This antibody is asked to hold a helical surface that is greasy in the middle and charged around it. The target is the S23 ribosomal protein from Bacteria, and the chain used here may be only one domain of it.

Target sequence: MAQIQSHRDLIVWQKSMDMVVQVYQLSTHFPSTEIYRLTAQITRSAASVPANIAEGHARGSGKDYAHFLAIAKGSLMETETFLMLAVRLNYLSENQAHPTLYLITEISKMLTTLRNRILQSKN

Starting antibody, heavy chain then light chain: VH: EVQLVESGGGLVQPGGSLRLSCAASGFTIDDYSMHWVRQAPGKGLEWVASIWPFFDMTYYADSVKGRFTISADTSKNTAYLQMNSLRAEDTAVYYCARGPSYSRSYYGKWDYWGQGTLVTVSS VL: DIQMTQSPSSLSASVGDRVTITCRASQSIYNRLAWYQQKPGKAPKLLIYSASNLQSGVPSRFSGSRSGTDFTLTISSLQPEDFATYYCQQLDGSKSTFGQGTKVEIK

In silico complex, binder last:
């Protein structure tokens, strides 16, 4: 039986996990004075993205799924903001951040499209 | 069961245009990524373009960017490759392939391929 | 861009031989690699996905493995129908790259 009901089967969850790994790797360039400030904030917001996708998927109702996808997108935009801040602070170069910012853009489109389709098709 | 049938290949002069079709059956292309891969005579495989119809996201190899456009018509269950400004180096057999599903299982695999359609670009 | 270096470019082997083909990625791609078989005049056929998973309907003599950025396709006992060209494909990210191919010739 081809039952693919785990959040781990979702492309948006997979890409979000990749984004979290990239954020952790990029944060190693931040000054150690940021460990409990920007470093902590960006890694927390990044990890929240796949966590909220998984929680929404597990709840089973379309309304809950859409709600948690919206929360995930909020955390994604928070992560984007912190990456852009890290570039402005010269903790990262623009070239270093660009692959992760591009991945964030892809995830954002996926979250928006998926949420819209869930809200459109449910009831 | 699952089938992909390419069509639209032929002989065309440099600078010309051609549109390839990939008609799918046994699945709904809106649920999957779809890909074009080409193989010049006696040479290896080269990825050309990808589309996620559900997300309306498209990707191109650098060698074709700006000249080729991948698209999908979900009502006809068909993917297309519009090829403009054709060059001799575009001569190849063009395959379409089905990639992963956005919602079921998307282990990175392209499991079904068409038999290909030949495009010849010569004066 | 992620480059895939596939080796050897060709090999000759006898029926029953163990055959090994390798691909090296220019950066980490985790397990996002597939192996294909292509016979002359035919489309590629998926053998292995996610580095080590056997595609449905593919004989168990085919196997794949990963060590870091090095990937291996193994045919444990070569059969006459296994003469073909083999390609690896990386699927990390939004773009894809194929190795150059390995032609397997049966003596």
């Amino acid at each position: 039986m081809a039952q693919i009901q785990s959040h781990r089967d979702l492309i948006v969850w997979q890409k979000s996990m990749d984004m979290v790994v990239q954020v952790y790797q990029l944060s190693t360039h931040f000054p150690s004075t940021e460990i409990y400030r920007l470093t902590a904030q960006i890694t927390r917001s990044a990890a929240s993205v796949p966590a909220n996708i998984a929680e929404g998927h597990a709840r089973g109702s379309g309304k809950d799924y859409a709600h948690f996808l919206a929360i995930a997108k909020g955390s994604l935009m928070e992560t984007e903001t912190f990456l852009m801040l890290a570039v402005r602070l010269n903790y990262l170069s623009e070239n270093q951040a660009h692959p992760t910012l591009y991945l964030i853009t892809e995830i954002s489109k996926m979250l928006t499209t998926l949420r819209n389709r869930i809200l459109q098709s449910k009831n | 069961e699952v089938q992909l049938v390419e069509s639209g290949g032929g002989l065309v002069q440099p600078g010309g245009s051609l549109r390839l079709s990939c008609a799918a059956s046994g699945f709904t292309i809106d649920d999957y990524s779809m890909h074009w891969v080409r193989q010049a005579p006696g040479k290896g495989l080269e990825w050309v373009a990808s589309i996620w119809p559900f997300f309306d996201m498209t990707y191109y190899a650098d060698s074709v960017k700006g000249r080729f456009t991948i698209s999908a018509d979900t009502s006809k269950n068909t993917a297309y490759l519009q090829m403009n400004s054709l060059r001799a180096e575009d001569t190849a057999v063009y395959y379409c392939a089905r990639g992963p599903s956005y919602s079921r299982s998307y282990y990175g695999k392209w499991d079904y391929w068409g038999q290909g359609t030949l495009v010849t670009v010569s004066s | 861009d992620i480059q895939m270096t596939q080796s050897p470019s060709s090999l000759s082997a006898s029926v029953g031989d163990r055959v090994t083909i390798t691909c090296r990625a220019s950066q980490s791609i985790y397990n996002r690699l597939a192996w294909y078989q292509q016979k002359p005049g035919k489309a590629p056929k998926l053998l292995i996905y996610s580095a080590s998973n056997l595609q449905s309907g593919v004989p168990s003599r085919f196997s794949g493995s990963r060590s870091g950025t090095d990937f291996t396709l193994t045919i444990s006992s070569l059969q006459p129908e296994d003469f073909a060209t083999y390609y690896c494909q990386q699927l990390d990210g939004s773009k894809s790259t194929f190795g150059q191919g390995t032609k397997v010739e049966i003596k």

Residues are numbered sequentially along each chain, not by an antibody scheme. Every structure and every outcome below is computed, not measured, and the predicted effects on binding may be mistaken.

On the target, Ile11, Met110 and Leu114 offer nonpolar surface, with Thr113 among them. Around them sit acidic Asp9, Asp18 and Glu106, and basic Lys109 and Arg117. A binder therefore has to bury greasy side chains while giving the charges suitable partners.

The starting antibody meets the greasy part with the heavy-chain CDR-H2 loop. Trp52 packs on target Ile11, Phe54 on Thr113, Leu114 and Arg117, and Phe55 on Ile11, Met110 and Thr113. Met57 and Tyr59 reach Glu106, where Tyr59 also hydrogen-bonds. The charged partners come from heavy-chain Asp30, in a salt bridge with target Arg117, and light-chain Arg32, in a salt bridge with target Asp18. This design is the first running best, and each mutant below changes one residue of whatever the running best is at that point.

The first mutation is heavy-chain F55L, in CDR-H2. Under the F55L variant, interaction with the target is predicted to be strongly disfavoured, so the running best stays as it is. Phe55 packs on target Ile11, Met110 and Thr113. With leucine, the model no longer settles on a reliable placement of the antibody, so new contacts cannot be read. Leucine is still greasy but has no aromatic ring, and losing that ring is a likely reason for the drop.

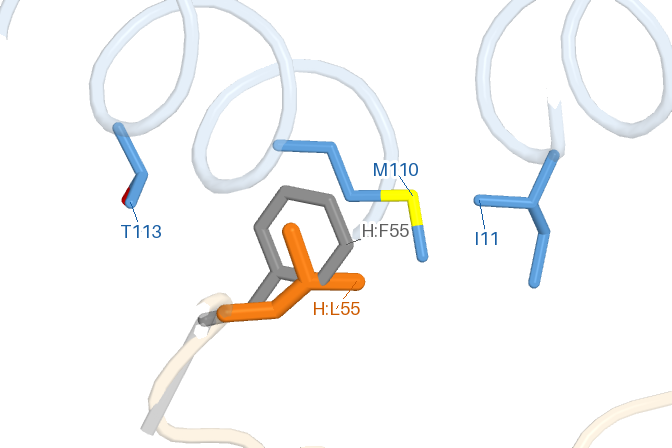
Heavy-chain F55L laid onto the earlier design's pose, with the old side chain in gray, the new one in orange and target residues Ile11, Met110 and Thr113 in blue. The close-ups each come from a single predicted structure, whose polar contacts are dashed; a bond that most other predictions lack is treated as absent in the text.

The next mutation is heavy-chain R104Y, in CDR-H3. What R104Y produces, where the target is concerned, is weaker predicted binding, and the running best is kept. Arg104 makes only slight contact with target Asp9. Tyr104 gains a hydrogen bond to Asp9, but it runs backbone to backbone and owes nothing directly to the new side chain. The mutation removes a positive charge near an acidic residue, which may be what costs the mutant.

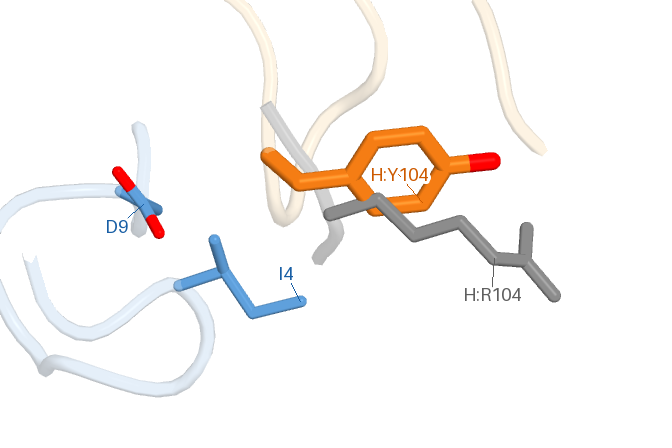
Heavy-chain R104Y beside target residues Ile4 and Asp9.

Back in CDR-H2, the mutation is heavy-chain W52F. Judged against the running best, W52F is predicted to confer greatly diminished binding to the target, and it is dropped. Trp52 packs on target Ile11. For the phenylalanine mutant, the modelled complex is too uncertain to say what residue 52 touches. Phenylalanine keeps an aromatic ring but is smaller than tryptophan, so lost bulk against the isoleucine is a reasonable inference.

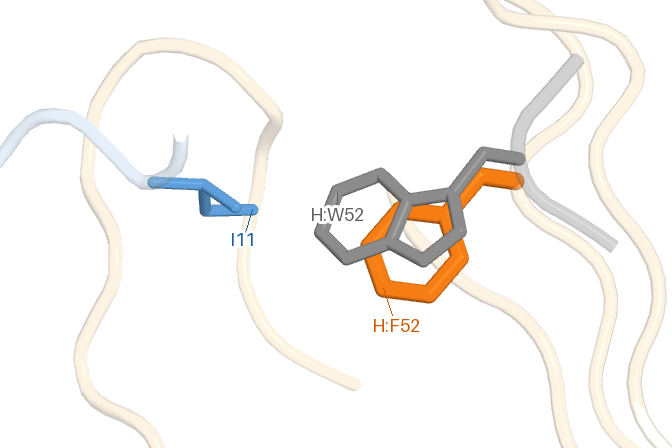
Heavy-chain W52F beside target residue Ile11.

Heavy-chain Y106F, in CDR-H3, removes a single hydroxyl group. Under the Y106F variant, interaction with the target is predicted to be essentially unaffected, and the running best is retained. Tyr106 lightly brushes target Arg8, Asp9 and Gln14, while Phe106 brushes only Asp9. Since neither side chain has a firm contact, the hydroxyl probably contributes little here.

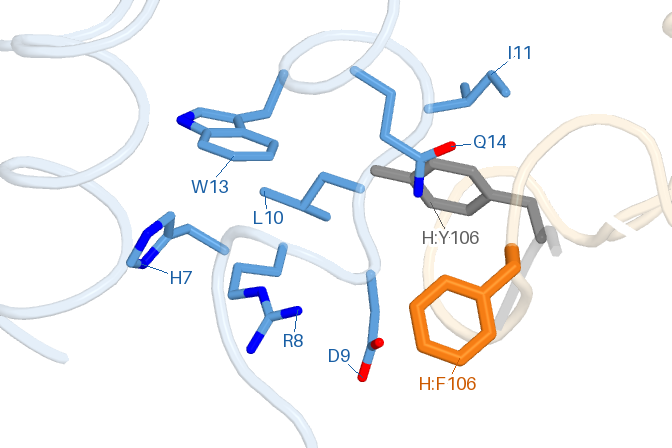
Heavy-chain Y106F among target residues His7, Arg8, Asp9, Leu10, Ile11, Trp13 and Gln14.

Heavy-chain S103R, also in CDR-H3, swaps a small polar residue for a long, positively charged one. What S103R produces, where the target is concerned, is tighter predicted binding. It is carried forward, and the design containing Arg103 becomes the running best. Ser103 grazes target Leu10; Arg103 grazes Leu10 and Asp9. A positive charge near an aspartate is favourable in principle, but contacts this slight do not fully explain the gain.

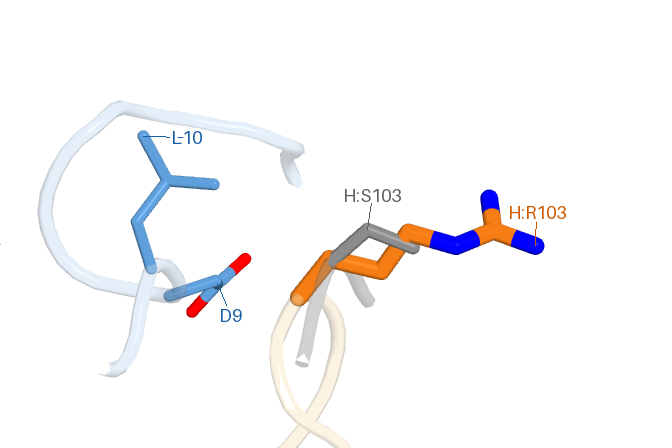
Heavy-chain S103R beside target residues Asp9 and Leu10.

One position earlier in CDR-H3 comes heavy-chain Y102Q. Judged against the running best, Y102Q is predicted to confer much diminished binding to the target, so it is not kept. Tyr102 shares a backbone-to-backbone hydrogen bond with target Ile11. The glutamine mutant has no dependable modelled pose, so the fate of that bond is unknown. Glutamine is polar but lacks a ring, and the missing aromatic character may matter, though the listed contact does not show the tyrosine ring at work.

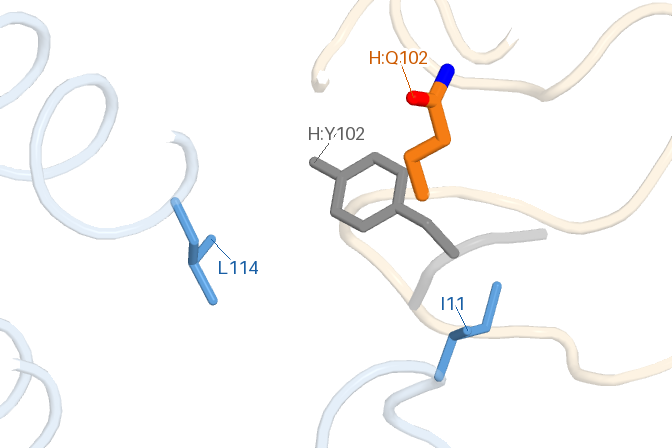
Heavy-chain Y102Q beside target residues Ile11 and Leu114.

Heavy-chain F55I returns to the CDR-H2 phenylalanine. Under the F55I variant, interaction with the target is predicted to be strongly disfavoured, and the running best stands. Phe55 still packs on target Ile11, Met110 and Thr113, whereas the isoleucine mutant yields no trustworthy arrangement to compare. Isoleucine, like leucine, is nonpolar without being aromatic, so the same inference holds: greasiness alone does not seem to replace the ring.

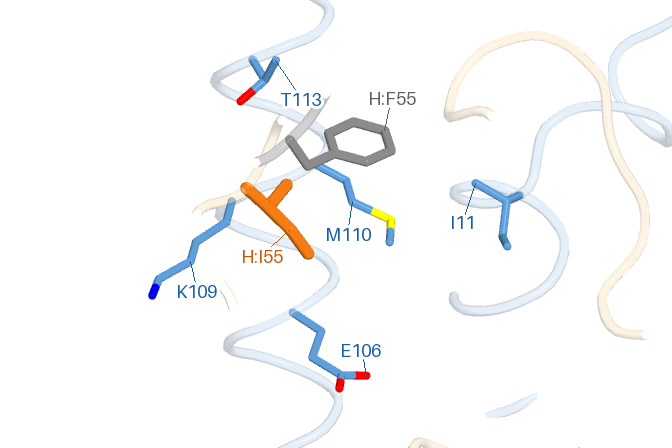
Heavy-chain F55I among target residues Ile11, Glu106, Lys109, Met110 and Thr113.

Heavy-chain Y102F keeps the ring at position 102 and removes its hydroxyl. What Y102F produces, where the target is concerned, is far weaker predicted binding, and the mutation is discarded. Phe102 packs on target Leu114, but the backbone hydrogen bond to Ile11 disappears. Nearby, heavy-chain Phe55 gains packing on Leu114 and gives up its packing on Ile11. Phenylalanine has the ring but no polar group, so a ring by itself appears insufficient at this position.

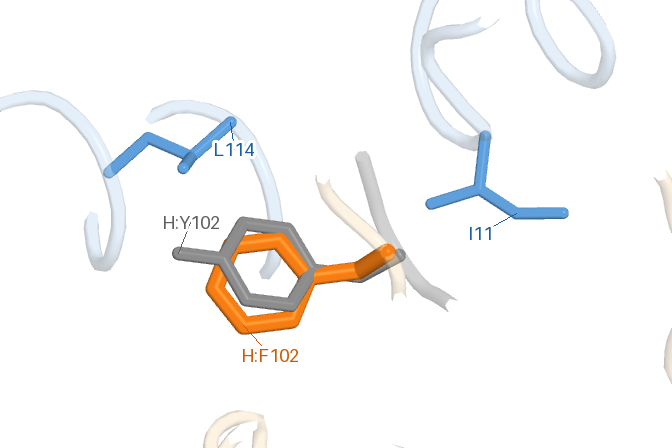
Heavy-chain Y102F beside target residues Ile11 and Leu114.

Heavy-chain F55Y makes the opposite exchange, adding a hydroxyl to an existing ring. Judged against the running best, F55Y is predicted to confer severely diminished binding to the target, so Phe55 remains. Tyr55 keeps the packing on target Ile11, Met110 and Thr113. Elsewhere, heavy-chain Arg104 gains a hydrogen bond and packing with target Gln3, and heavy-chain Ser105 gains a backbone-to-backbone hydrogen bond with Asp9. Heavy-chain Tyr107 loses its packing on Ile11, and light-chain Ser94 its hydrogen bond to Glu106. The likeliest cost is a polar hydroxyl placed among largely nonpolar neighbours.

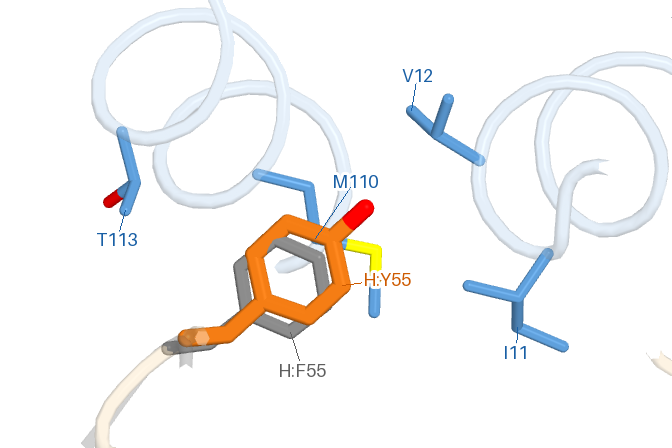
Heavy-chain F55Y among target residues Ile11, Val12, Met110 and Thr113.

Heavy-chain F54P changes the neighbouring CDR-H2 phenylalanine. Under the F54P variant, interaction with the target is predicted to be strongly disfavoured, and the running best is unchanged. Phe54 packs on target Thr113, Leu114 and Arg117; Pro54 only skims Thr113 and Arg117, and the whole antibody shifts. The new pose gains a salt bridge from heavy-chain Asp31 to Arg117, and packing of heavy-chain Pro100 on Ile11 and Tyr102 on Thr113. It loses packing of Phe55 on Ile11 and Met57 on Met110, along with Tyr102's backbone bond to Ile11. Proline is smaller and not aromatic, so it probably covers this patch poorly.

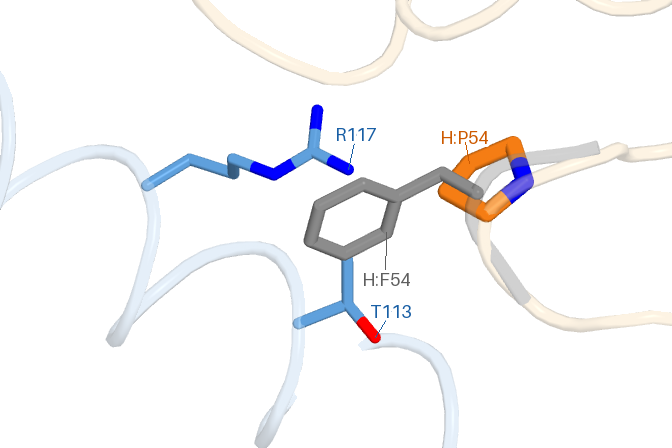
Heavy-chain F54P, with the old binder laid onto the new pose, beside target residues Thr113 and Arg117.

Heavy-chain Y102W puts a larger aromatic residue at position 102. What Y102W produces, where the target is concerned, is tighter predicted binding. It is carried forward, and the running best now holds both Trp102 and Arg103. The backbone-to-backbone hydrogen bond with target Ile11 is kept, and Trp102 adds packing on Leu10, Ile11 and Leu114. Tryptophan combines a large greasy surface with a polar N–H, which plausibly suits this spot better than a ring or a polar group alone.

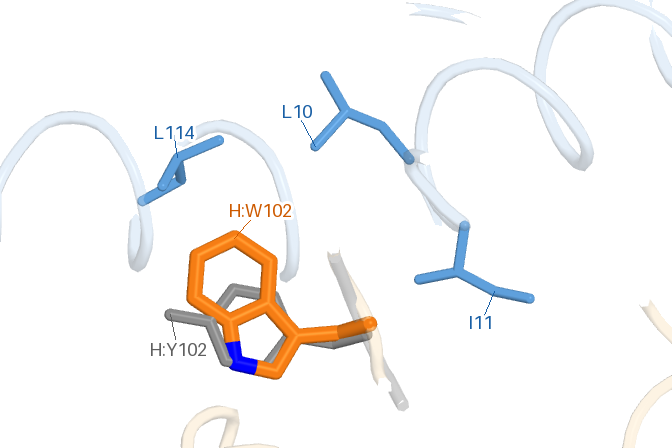
Heavy-chain Y102W among target residues Leu10, Ile11 and Leu114.

The next mutation, R32T, lies in CDR-L1 of the light chain. Judged against the running best, R32T is predicted to confer diminished binding to the target, so the arginine stays. Arg32 forms a salt bridge with target Asp18, while Thr32 has no lasting contact with the target. Threonine is uncharged and shorter, and the lost charge pairing is the probable reason.

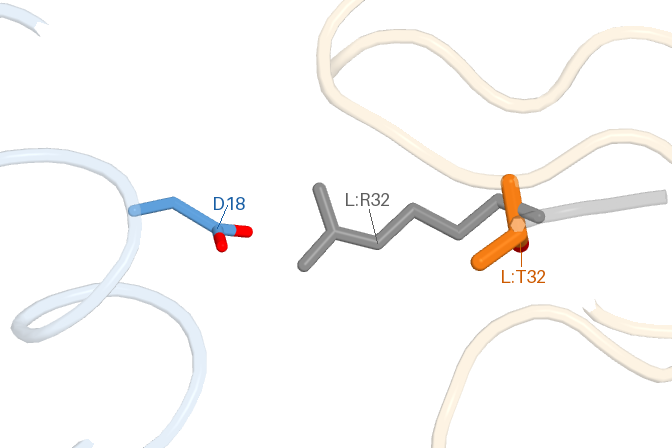
Light-chain R32T beside target residue Asp18.

Heavy-chain W52V revisits the CDR-H2 tryptophan. Under the W52V variant, interaction with the target is predicted to be strongly disfavoured, and the running best is kept. Trp52 packs on target Ile11; the valine mutant leaves the modelled binding arrangement unresolved. Valine is nonpolar but much smaller than tryptophan. As with phenylalanine at this position, too little bulk is the simplest inference.

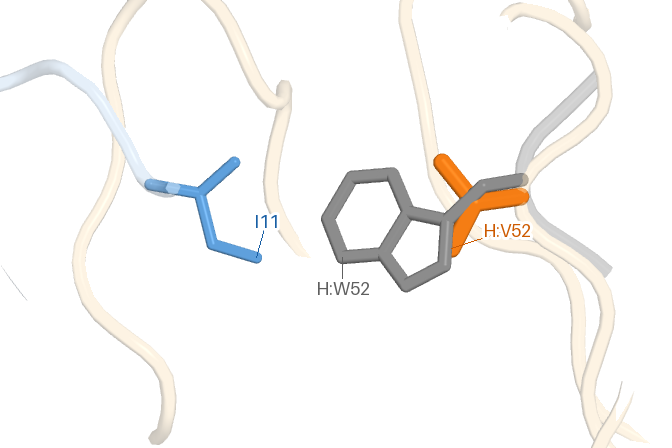
Heavy-chain W52V beside target residue Ile11.

Heavy-chain Y107H, in CDR-H3, replaces one ring with a smaller, more polar one. What Y107H produces, where the target is concerned, is essentially unaltered predicted binding, and the running best does not change. Tyr107 packs on target Ile11, and His107 has no stable contact in its place. The lost packing apparently carries little weight, perhaps because other residues already cover Ile11.

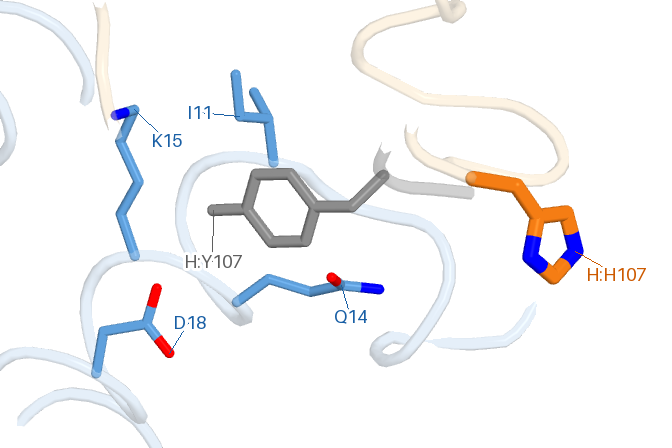
Heavy-chain Y107H among target residues Ile11, Gln14, Lys15 and Asp18.

Heavy-chain Y106R brings a positive charge to position 106. Judged against the running best, Y106R is predicted to confer improved binding to the target. It is carried forward, joining Trp102 and Arg103 in the running best. Tyr106 has no stable target contact, whereas Arg106 forms a salt bridge with target Asp9. Heavy-chain Ser105 also gains packing on Ile11 and a hydrogen bond to Gln14. Against this, light-chain Ser94 loses its hydrogen bond to Glu106, and light-chain Asp92 comes near Asp18, a pairing of like charges. The new salt bridge is the likely source of the gain.

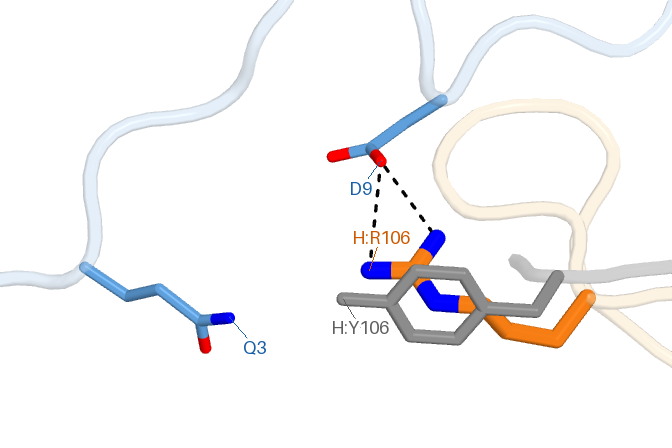
Heavy-chain Y106R beside target residues Gln3 and Asp9.

Heavy-chain Y107K tries a positive charge at position 107. Under the Y107K variant, interaction with the target is predicted to be essentially unaffected, so Tyr107 is kept. Tyr107 packs on target Ile11 and Gln14; Lys107 holds no steady contact. Heavy-chain Arg106 now packs on Asp9 and Arg8, the latter a neighbour of like charge. The backbone hydrogen bond from Arg103 to Gln5 is lost, as are Ser105's packing on Ile11 and its backbone bond with Asp9. Why these losses leave the prediction level is not clear from the contacts.

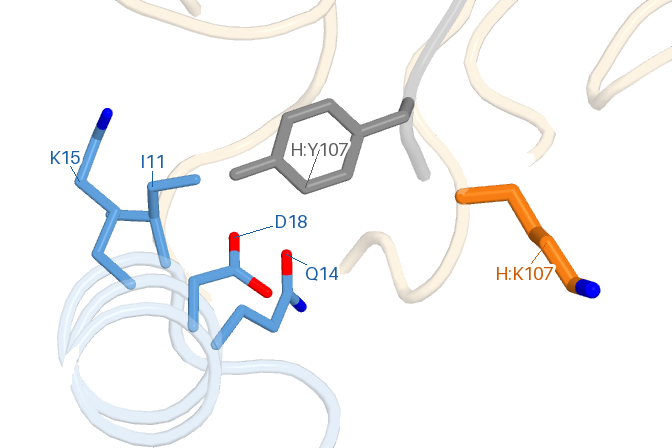
Heavy-chain Y107K among target residues Ile11, Gln14, Lys15 and Asp18.

The overall best is therefore the starting antibody with three heavy-chain mutations, Y102W, S103R and Y106R. It is predicted to bind far better than the start.

Final antibody, heavy chain then light chain: VH: EVQLVESGGGLVQPGGSLRLSCAASGFTIDDYSMHWVRQAPGKGLEWVASIWPFFDMTYYADSVKGRFTISADTSKNTAYLQMNSLRAEDTAVYYCARGPSWRRSRYGKWDYWGQGTLVTVSS VL: DIQMTQSPSSLSASVGDRVTITCRASQSIYNRLAWYQQKPGKAPKLLIYSASNLQSGVPSRFSGSRSGTDFTLTISSLQPEDFATYYCQQLDGSKSTFGQGTKVEIK

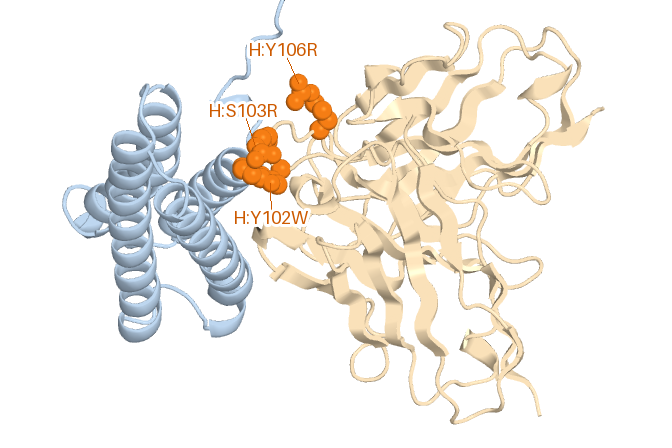
The whole final complex, with the target in pale blue, the binder in pale orange and the side chains that differ from the start as orange spheres.

What this target wants, as far as the predictions go, is a firm aromatic core with positive charge beside it. In heavy-chain CDR-H2, they favor tryptophan at 52, where both smaller replacements do badly against target Ile11. They favor phenylalanine at 55, which seems to need a ring without a hydroxyl: leucine, isoleucine and tyrosine all fall far behind. Phenylalanine also looks valuable at 54, though proline is the only alternative tried.

In CDR-H3, position 102 favors tryptophan, which reaches Leu10 and Leu114 while keeping the backbone bond to Ile11. Glutamine and phenylalanine there are both strongly disfavoured. Near Asp9, arginine is favored at 106, where it forms a salt bridge, and at 103, where the reason is less clear. Arginine is also preferred to tyrosine at 104, and in the final model it hydrogen-bonds to target Gln3. Position 107 appears tolerant, since histidine and lysine each score level with tyrosine in the predictions.

On the light chain, Arg32 is worth keeping for its salt bridge with Asp18. Heavy-chain Asp30, paired with Arg117, and Tyr59, bonded to Glu106, look sensible by the same logic of matched partners, but neither is tested here. The predictions advise against trimming the CDR-H2 aromatics, adding a hydroxyl at 55, or giving up positive charge that faces the target's acidic residues.